# Nanobody variants against an Oxalobacteraceae ferredoxin

Target, a ferredoxin from Oxalobacteraceae: MQATQLRDRFNQVEQCIDNAAQMCEMSSDVPDRLRTCLTELEQESDHAIQAAEQGQAQEQIRQCVSKLEKIGDRAMQACSQSDYIDVQLQNAVRQARKAISSLKQQLH

Starting nanobody, numbered sequentially along its chain: QLQLVESGGGLVQAGGSMRLSCAASGTISSYAMGWHRQAPGKQRELVAKIRRGYTSYDDSVKGRFTISRDNTKNTVYLQMNSLKVEDTAVYYCAASVGVLSPPDYWGQGTQVTVSS

Predicted complex (target, then binder):
């Protein structure tokens, strides 16, 4: 897979993560666990984009995506454990998790 | 080290419009850029934030304010329409490494005064 094509796939995931992070920043009642997960998703997505731009091996890219998936799972769990989280934020987290899953499937 | 300089503030009548600019001393494309404001006696509050192509707004300004940026000019803008007296504040430009990170850099601020 060429670095440009991989970068485009990660940009799609990053857009979903950025959207969730922006909704979190503007919300007043976000559990600390969810905020921490979203911060980690943002940081790991940035790391993965750098890895793709540097042309790192496919196995290193799969490891980045696996880490994103694990953080996304924790974010979804944080949403399910709270019943006061804004619906738009919950939907944004779900879309980010969905985008990560789609990317993971395409790396097989 | 990134330096931020705001401009465009001043006096405007309620219902009017104003555009703020924030000139950065270096590349801003990797930062989350935001506008904050602080009215007298109040805490500084986030008004709008932009990272890449995504924007977010405080409910009090949604539909009236638009944040945008020009990465080739290293400049961030805040278009403020339908201004209210309640929008009177010092407006600050800020840059952070991520949307959820505290700002690493702040401008000195520009005063916006909305008169009735």
């Amino acid at each position: 897979m060429q670095a440009t094509q991989l970068r485009d796939r990660f940009n799609q995931v990053e857009q979903c993560i950025d959207n969730a992070a922006q909704m979190c920043e503007m919300s007043s009642d976000v559990p600390d666990r969810l905020r921490t997960c979203l911060t980690e998703l943002e940081q790991e997505s940035d790391h993965a984009i750098q890895a793709a731009e540097q042309g790192q091996a496919q196995e290193q890219i799969r490891q980045c995506v696996s880490k994103l998936e694990k953080i996304g799972d924790r974010a979804m769990q944080a949403c399910s454990q709270s019943d006061y989280i804004d619906v738009q934020l919950q939907n944004a987290v779900r879309q980010a998790r969905k985008a990560i899953s789609s990317l993971k499937q395409q790396l097989h | 080290q990134l330096q931020l300089v705001e401009s465009g503030g001043g006096l405007v009548q309620a219902g009017g419009s104003m555009r703020l600019s924030c000139a950065a001393s270096g590349t801003i494309s990797s930062y989350a850029m935001g506008w904050h404001r602080q009215a007298p006696g109040k805490q500084r509050e986030l008004v709008a934030k932009i990272r890449r192509g995504y924007t977010s707004y405080d409910d009090s300004v949604k539909g009236r304010f638009t944040i945008s940026r020009d990465n080739t000019k290293n400049t961030v803008y805040l278009q403020m329409n339908s201004l209210k007296v309640e929008d009177t504040a010092v407006y600050y430009c800020a840059a952070s490494v991520g949307v959820l990170s505290p700002p690493d850099y702040w401008g000195q601020g520009t005063q916006v005064t909305v008169s009735s």

All structures and outcomes here were computed, and none was measured at the bench.

## Round 1: G98F

Gly98, in the binder's CDR3 loop, only grazed target Glu42. The G98F variant was predicted to bind more avidly than the starting design and became the baseline. Phe98 rested against target Glu42, Gln43 and Asp46, and binder Lys49 gained packing with target Glu25. Covering more helix surface probably outweighed the loss of salt bridges from binder Arg51 and Arg52 to target Asp46.

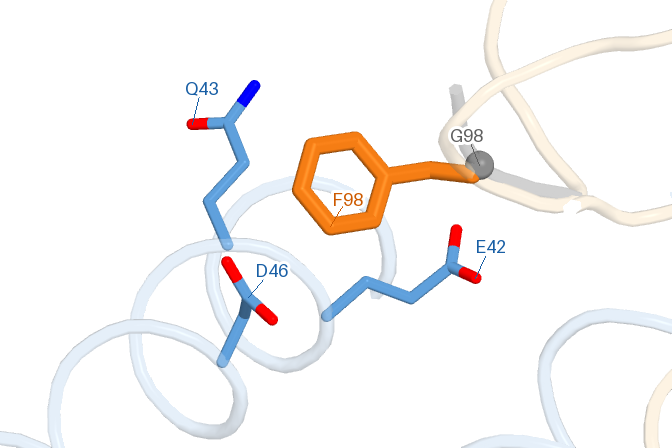
G98F, with the old residue in gray, the new side chain in orange and target Glu42, Gln43 and Asp46 in blue. Each close-up shows one of several predicted models, with close polar atoms joined by dashes; the text follows the consensus of the predictions, so the two can differ.

## Round 2: S56R

Binder Ser56, in CDR2, hydrogen-bonded to target Gln22 and lay against it and Met26. Following S56R, predicted binding was sharply reduced. Arg56 traded those contacts for packing with target Glu25, and neighboring contacts shifted, with binder Arg51 losing its salt bridge to target Glu42. Arginine may have been too long here, although its charge complemented the acidic surface.

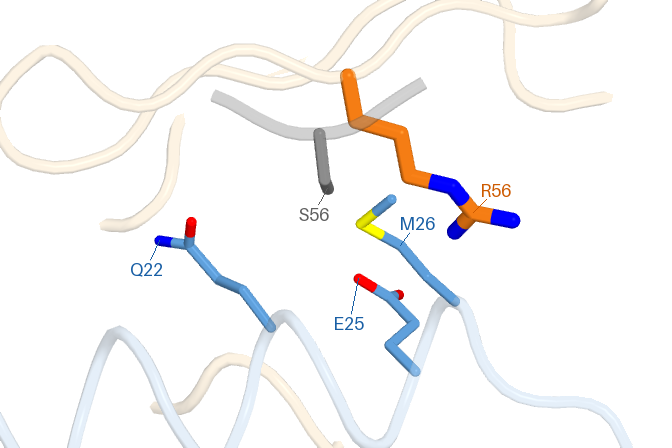
S56R with target Gln22, Glu25 and Met26.

## Round 3: L100N

Binder Leu100, in CDR3, nestled among target Ala21, Cys24, Glu25 and Leu38, with a backbone hydrogen bond to Glu42. L100N was predicted to destabilize the complex severely. The variant could not be placed reliably on the target. A polar amide was presumably a poor substitute for leucine in this largely nonpolar patch.

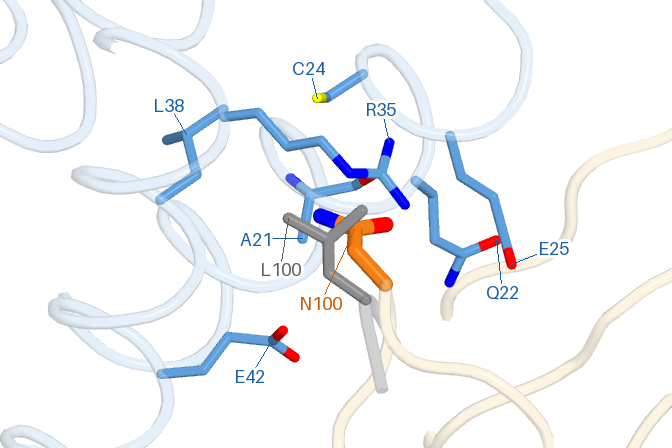
L100N laid onto the baseline's pose, near target Ala21, Cys24, Glu25 and Leu38.

## Round 4: K49E

Binder Lys49, in CDR2, lay against target Glu25 and formed a salt bridge with it. Carrying K49E, the binder was expected to bind far worse than the baseline. No dependable binding mode emerged. Reversing the charge probably turned attraction to target Glu25 into repulsion.

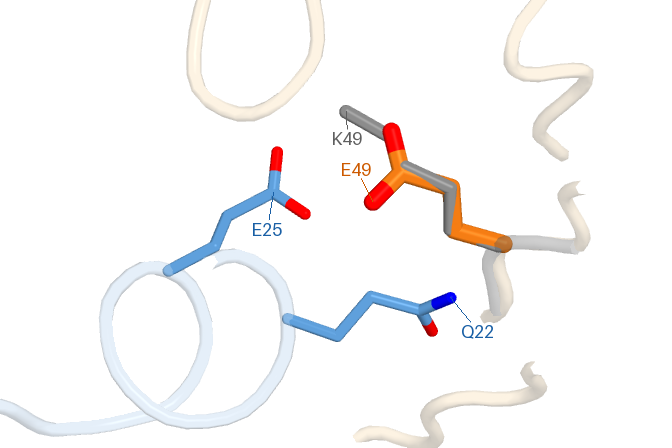
K49E laid onto the baseline's pose, with target Gln22 and Glu25.

## Round 5: F98R

Binder Phe98 covered target Glu42, Gln43 and Asp46. The F98R variant was predicted to bind less avidly than the baseline. Arg98 still touched target Glu42 and Gln43 and formed a salt bridge with Asp46, while binder Ser56 lost its backbone hydrogen bond to target Gln22. A charge pair competing with water may have been worth less than the ring's packing.

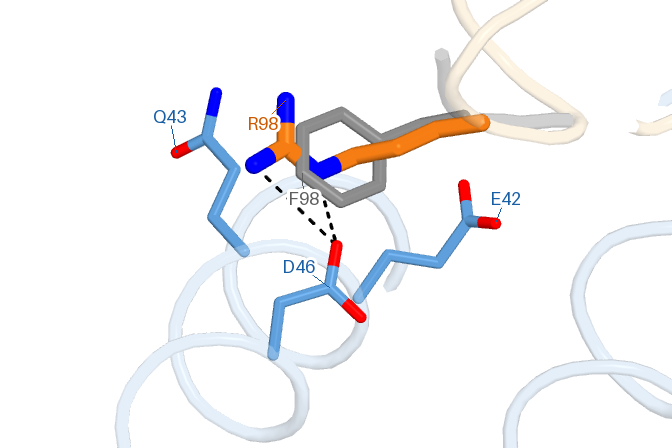
F98R with target Glu42, Gln43 and Asp46.

## Round 6: K49N, V99S and L100D

Binder Lys49 paired with target Glu25. In CDR3, Val99 touched target Ala21, Gln22 and Glu25, Leu100 occupied the nonpolar patch, and both made backbone hydrogen bonds to target Glu42. Following K49N, V99S and L100D, computed binding was greatly reduced. The complex had no trustworthy arrangement. Losing a positive charge and nonpolar packing could both have contributed, but the replacements were not separated.

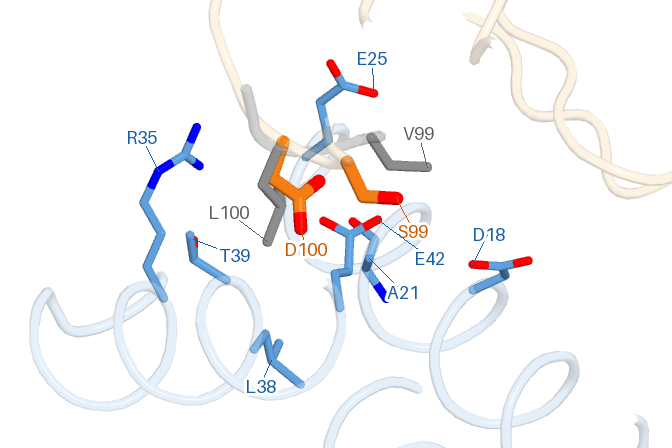
L100D and V99S laid onto the baseline's pose, near target Ala21, Glu25, Leu38 and Glu42.

## Round 7: S56I

Binder Ser56 sat against target Gln22 and Met26, hydrogen-bonding to the former. The modelled outcome of S56I was a less stable complex. Ile56 touched target Glu25 and Met26 but left Gln22. Binder Leu46, in the framework, lost contact with target Glu25 and Met26, and binder Arg51 lost its bridge to target Glu42. As with arginine, extra bulk seemed to disturb the surrounding fit.

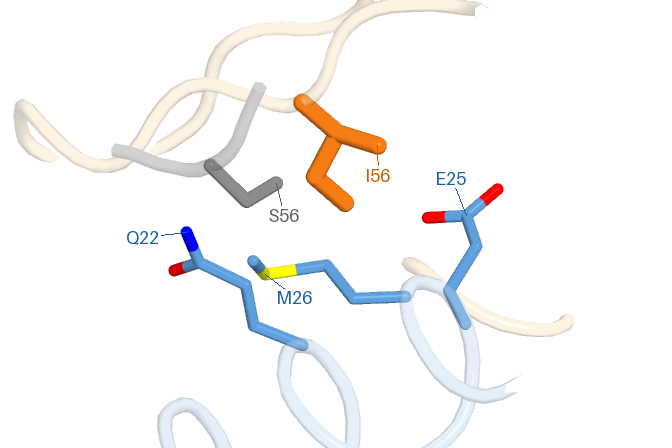
S56I with target Gln22, Glu25 and Met26.

## Round 8: G53D, Y54G and D104L

Binder Tyr54, in CDR2, leaned on target Gln15 and Asn19 and made a backbone hydrogen bond to Gln22. Binder Gly53 beside it and Asp104 in CDR3 had no lasting target contacts. Carrying G53D, Y54G and D104L, the binder was predicted to bind better, and all three entered the baseline.

Gly54 kept the backbone bond, binder Ser56 lost its own to target Gln22, and the new Asp53 and Leu104 made no consistent contact. The tyrosine ring appeared dispensable, but the contacts did not explain the gain, and no single replacement could be credited.

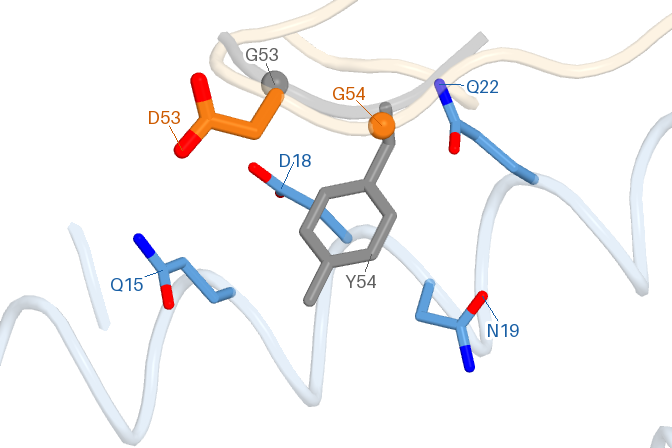
Y54G and G53D with target Gln15, Asp18, Asn19 and Gln22.

## Round 9: R52G

Binder Arg52, in CDR2, lay against target Glu14 and formed salt bridges with it and Asp18. The R52G variant was predicted to bind more avidly and became the baseline. Gly52 made no persistent contact, so the contacts alone gave no reason for the improvement. Glycine may have relaxed the loop, or the bridges may not have repaid the cost of immobilizing arginine and stripping away its water.

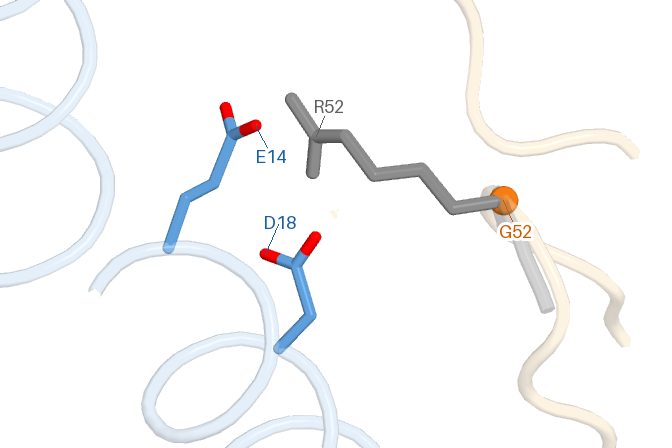
R52G with target Glu14 and Asp18.

## Round 10: V99K

Binder Val99 rested on target Ala21 and Gln22, with a backbone hydrogen bond to Glu42. Following V99K, predicted binding fell steeply. The binder's position became uncertain. Despite the acidic residues nearby, a long, charged side chain probably fitted poorly where compact valine had been.

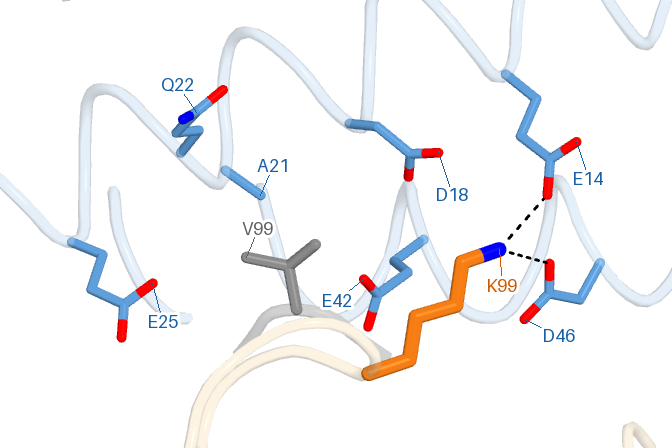
V99K with target residues including Asp18, Ala21, Gln22 and Glu42.

## Round 11: S30N, S56F and F98R

Binder Ser30, in CDR1, had no regular target contact, Ser56 touched target Gln22 and Met26, and binder Phe98 covered target Glu42, Gln43 and Asp46. Together, S30N, S56F and F98R were predicted to destabilize the complex strongly.

Asn30 remained unengaged, and Phe56 met target Asn19 and Gln22. Binder Arg98 bridged to target Glu14, Asp18 and Asp46, while binder Gly54 lost its backbone bond to target Gln22. The result was consistent with earlier penalties for bulk at 56 and arginine at 98, though their shares were unknown.

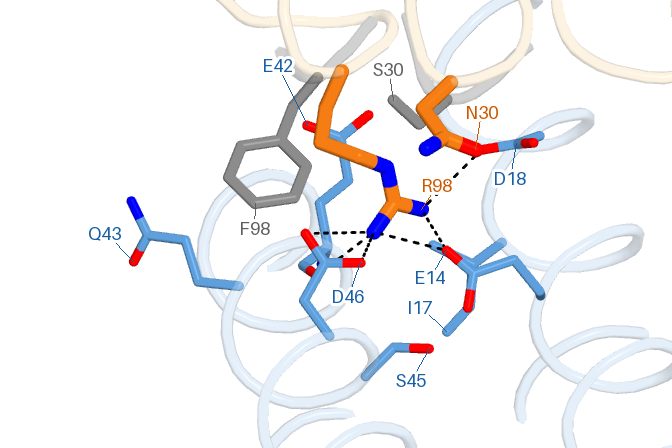
F98R and S30N with target residues including Glu14, Asp18, Glu42 and Asp46.

## Round 12: D53E

Binder Asp53, in CDR2, had no stable partner on the target. Carrying D53E, the binder was expected to bind much like the baseline, which kept aspartate. Glu53 found no partner either, so lengthening the side chain without changing its charge probably mattered little.

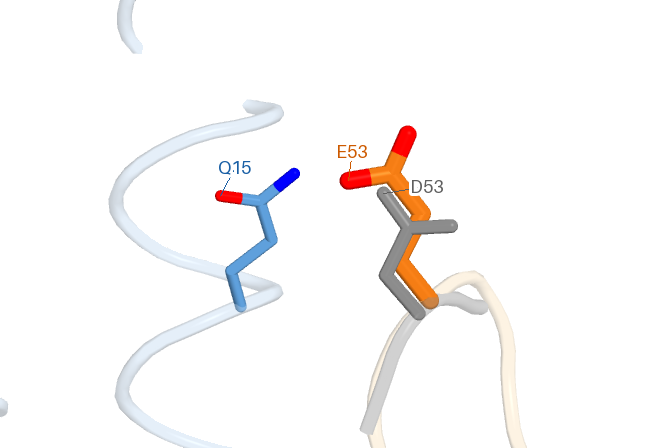
D53E with target Gln15.

## Round 13: L100H

Binder Leu100 contacted target Ala21, Cys24, Glu25 and Leu38. The L100H variant was predicted to bind far less avidly than the baseline. It yielded no reliable bound structure. Histidine's flat, polar ring likely matched this patch poorly in both shape and chemistry.

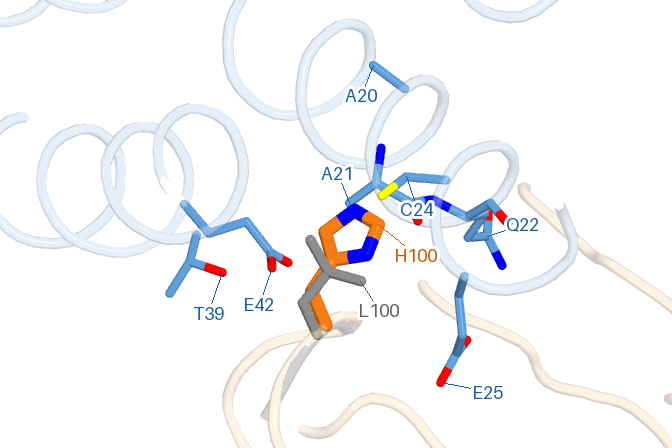
L100H laid onto the baseline's pose, near target Ala21, Cys24, Glu25 and Glu42.

## Round 14: L104A

Binder Leu104, in CDR3, made no sustained contact with the target. Following L104A, computed binding was essentially unaltered, and leucine stayed in the baseline. Ala104 also sat outside the interface, suggesting that a large nonpolar side chain was unnecessary here.

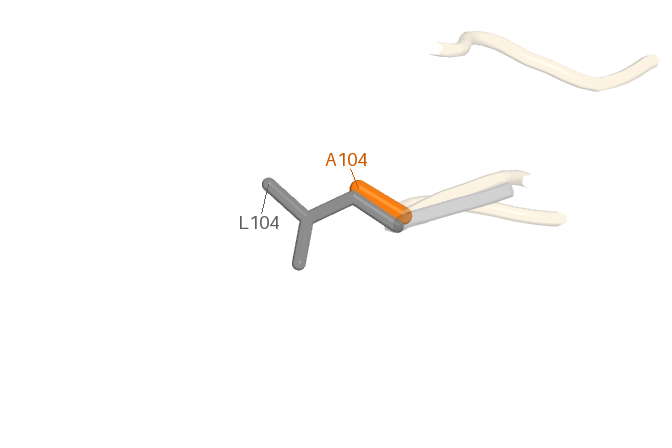
L104A, with no target residue close enough to be drawn.

## Round 15: R51Q

Binder Arg51, in CDR2, formed salt bridges with target Glu14 and Asp18 and lay against the latter. The predicted outcome of R51Q was a much less stable complex. No convincing placement remained. Neutral glutamine could not form salt bridges, and with binder Arg52 already gone, this end of the interface may have lost its electrostatic anchor.

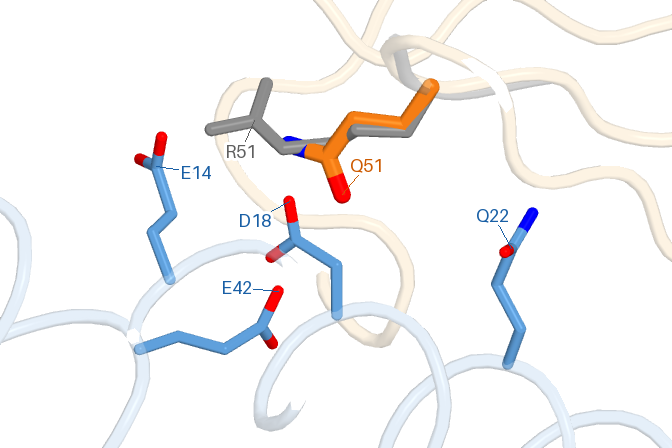
R51Q laid onto the baseline's pose, with target Glu14, Asp18, Gln22 and Glu42.

## Round 16: V99L

The side chain of binder Val99 touched target Ala21 and Gln22. Carrying V99L, the binder was predicted to bind far worse than the baseline. Leu99 kept valine's contacts and also reached target Asp18. Binder Arg51 stopped packing against that aspartate and gained a salt bridge to target Glu42. The longer side chain may have crowded the arginine, though these shifts hardly explained so large a drop.

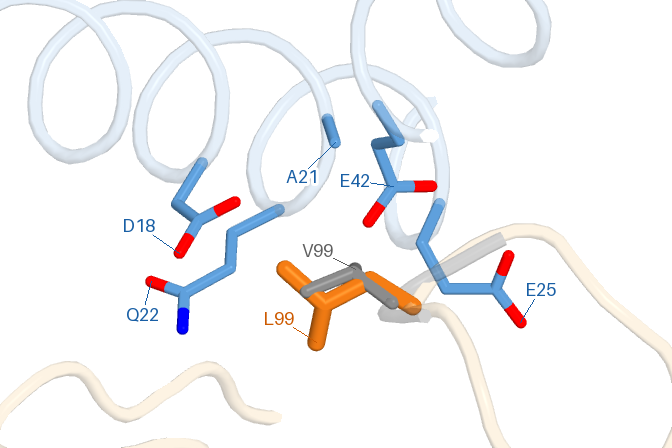
V99L with target Asp18, Ala21, Gln22, Glu25 and Glu42.

## Round 17: V99T

Binder Val99 presented a branched hydrocarbon to target Ala21 and Gln22. The V99T variant was expected to bind much less avidly than the baseline. Thr99 retained the contacts and added a hydrogen bond to target Glu42, while binder Arg51 again lost its packing with target Asp18. Because threonine is nearly valine's shape, the cost of burying a hydroxyl was a plausible cause.

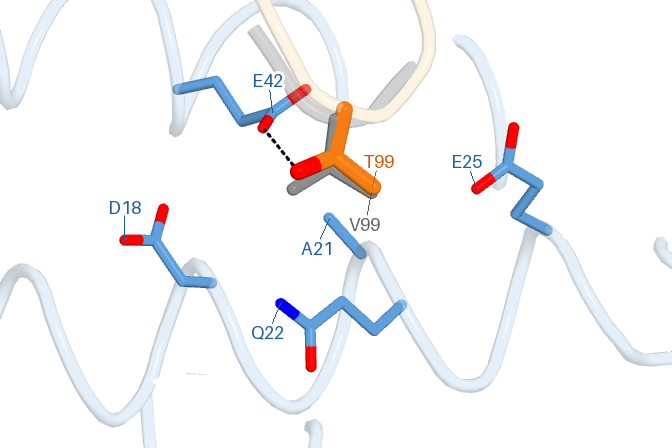
V99T with target Asp18, Ala21, Gln22, Glu25 and Glu42.

## Round 18: L100F

Binder Leu100 fitted among the target's helical residues Ala21, Cys24, Glu25 and Leu38. Following L100F, modelled binding was heavily reduced. The bound geometry was unresolved. Nonpolar character alone seemed insufficient, perhaps because the rigid ring was too large for the space.

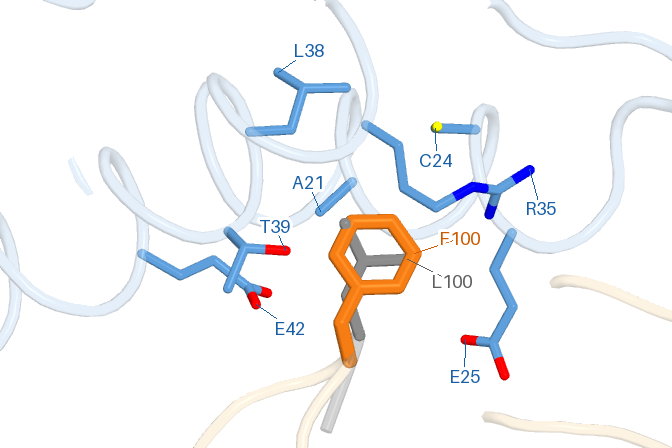
L100F with target residues including Ala21, Cys24, Glu25 and Leu38.

## Round 19: L100A

The side chain of binder Leu100 reached target Ala21, Cys24, Glu25 and Leu38. L100A was predicted to destabilize the complex greatly, and the baseline stood. The variant had no well-defined position on the target. A methyl group was probably too short to fill the space that leucine occupied.

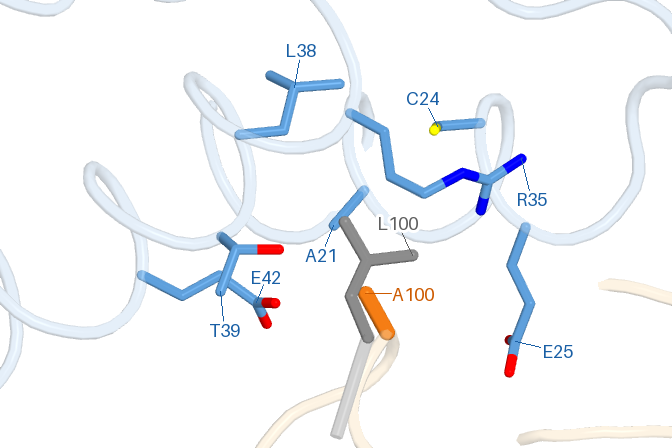
L100A laid onto the baseline's pose, near target Ala21, Cys24, Glu25 and Leu38.

## The design with R52G, G53D, Y54G, G98F and D104L

The baseline set in round 9 was the best design overall. It was predicted to bind far better than the start, with a confidently modelled interface.

Its sequence: QLQLVESGGGLVQAGGSMRLSCAASGTISSYAMGWHRQAPGKQRELVAKIRGDGTSYDDSVKGRFTISRDNTKNTVYLQMNSLKVEDTAVYYCAASVFVLSPPLYWGQGTQVTVSS

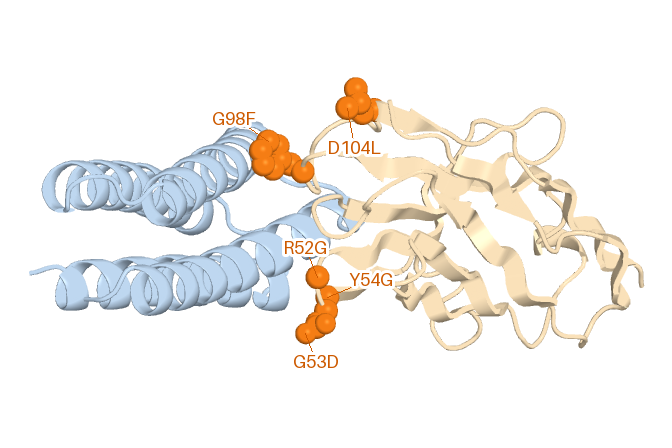
The whole final complex, with the target pale blue, the binder pale orange and the side chains that differ from the start as orange spheres.

## What this target wants from a binder

The predictions favored a closely fitted nonpolar CDR3 segment against the target's helices, supported by specific positive charges. Binder Phe98, over target Glu42, Gln43 and Asp46, outperformed glycine and arginine. Position 99 called for compact, nonpolar valine against target Ala21 and Gln22, and position 100 for leucine among target Ala21, Cys24, Glu25 and Leu38. Both also made backbone hydrogen bonds to target Glu42, and every change of size or polarity tried at either was strongly disfavored.

In CDR2, the favored charges were Lys49, facing target Glu25, and binder Arg51, facing target Glu14 and Asp18. Small residues suited the nearby binder positions: glycine at 52, serine at 56 and, as part of a combined change, glycine at 54, which kept its backbone bond to target Gln22. Binder Leu46 added framework packing against target Glu25 and Met26 but was never varied. Positions 53 and 104 tolerated the single replacements tried.

The predictions argued against removing the charge at 49 or 51, enlarging 56, or adding positive residues simply because the target is acidic. Extra salt bridges and hydrogen bonds did not by themselves improve predicted binding.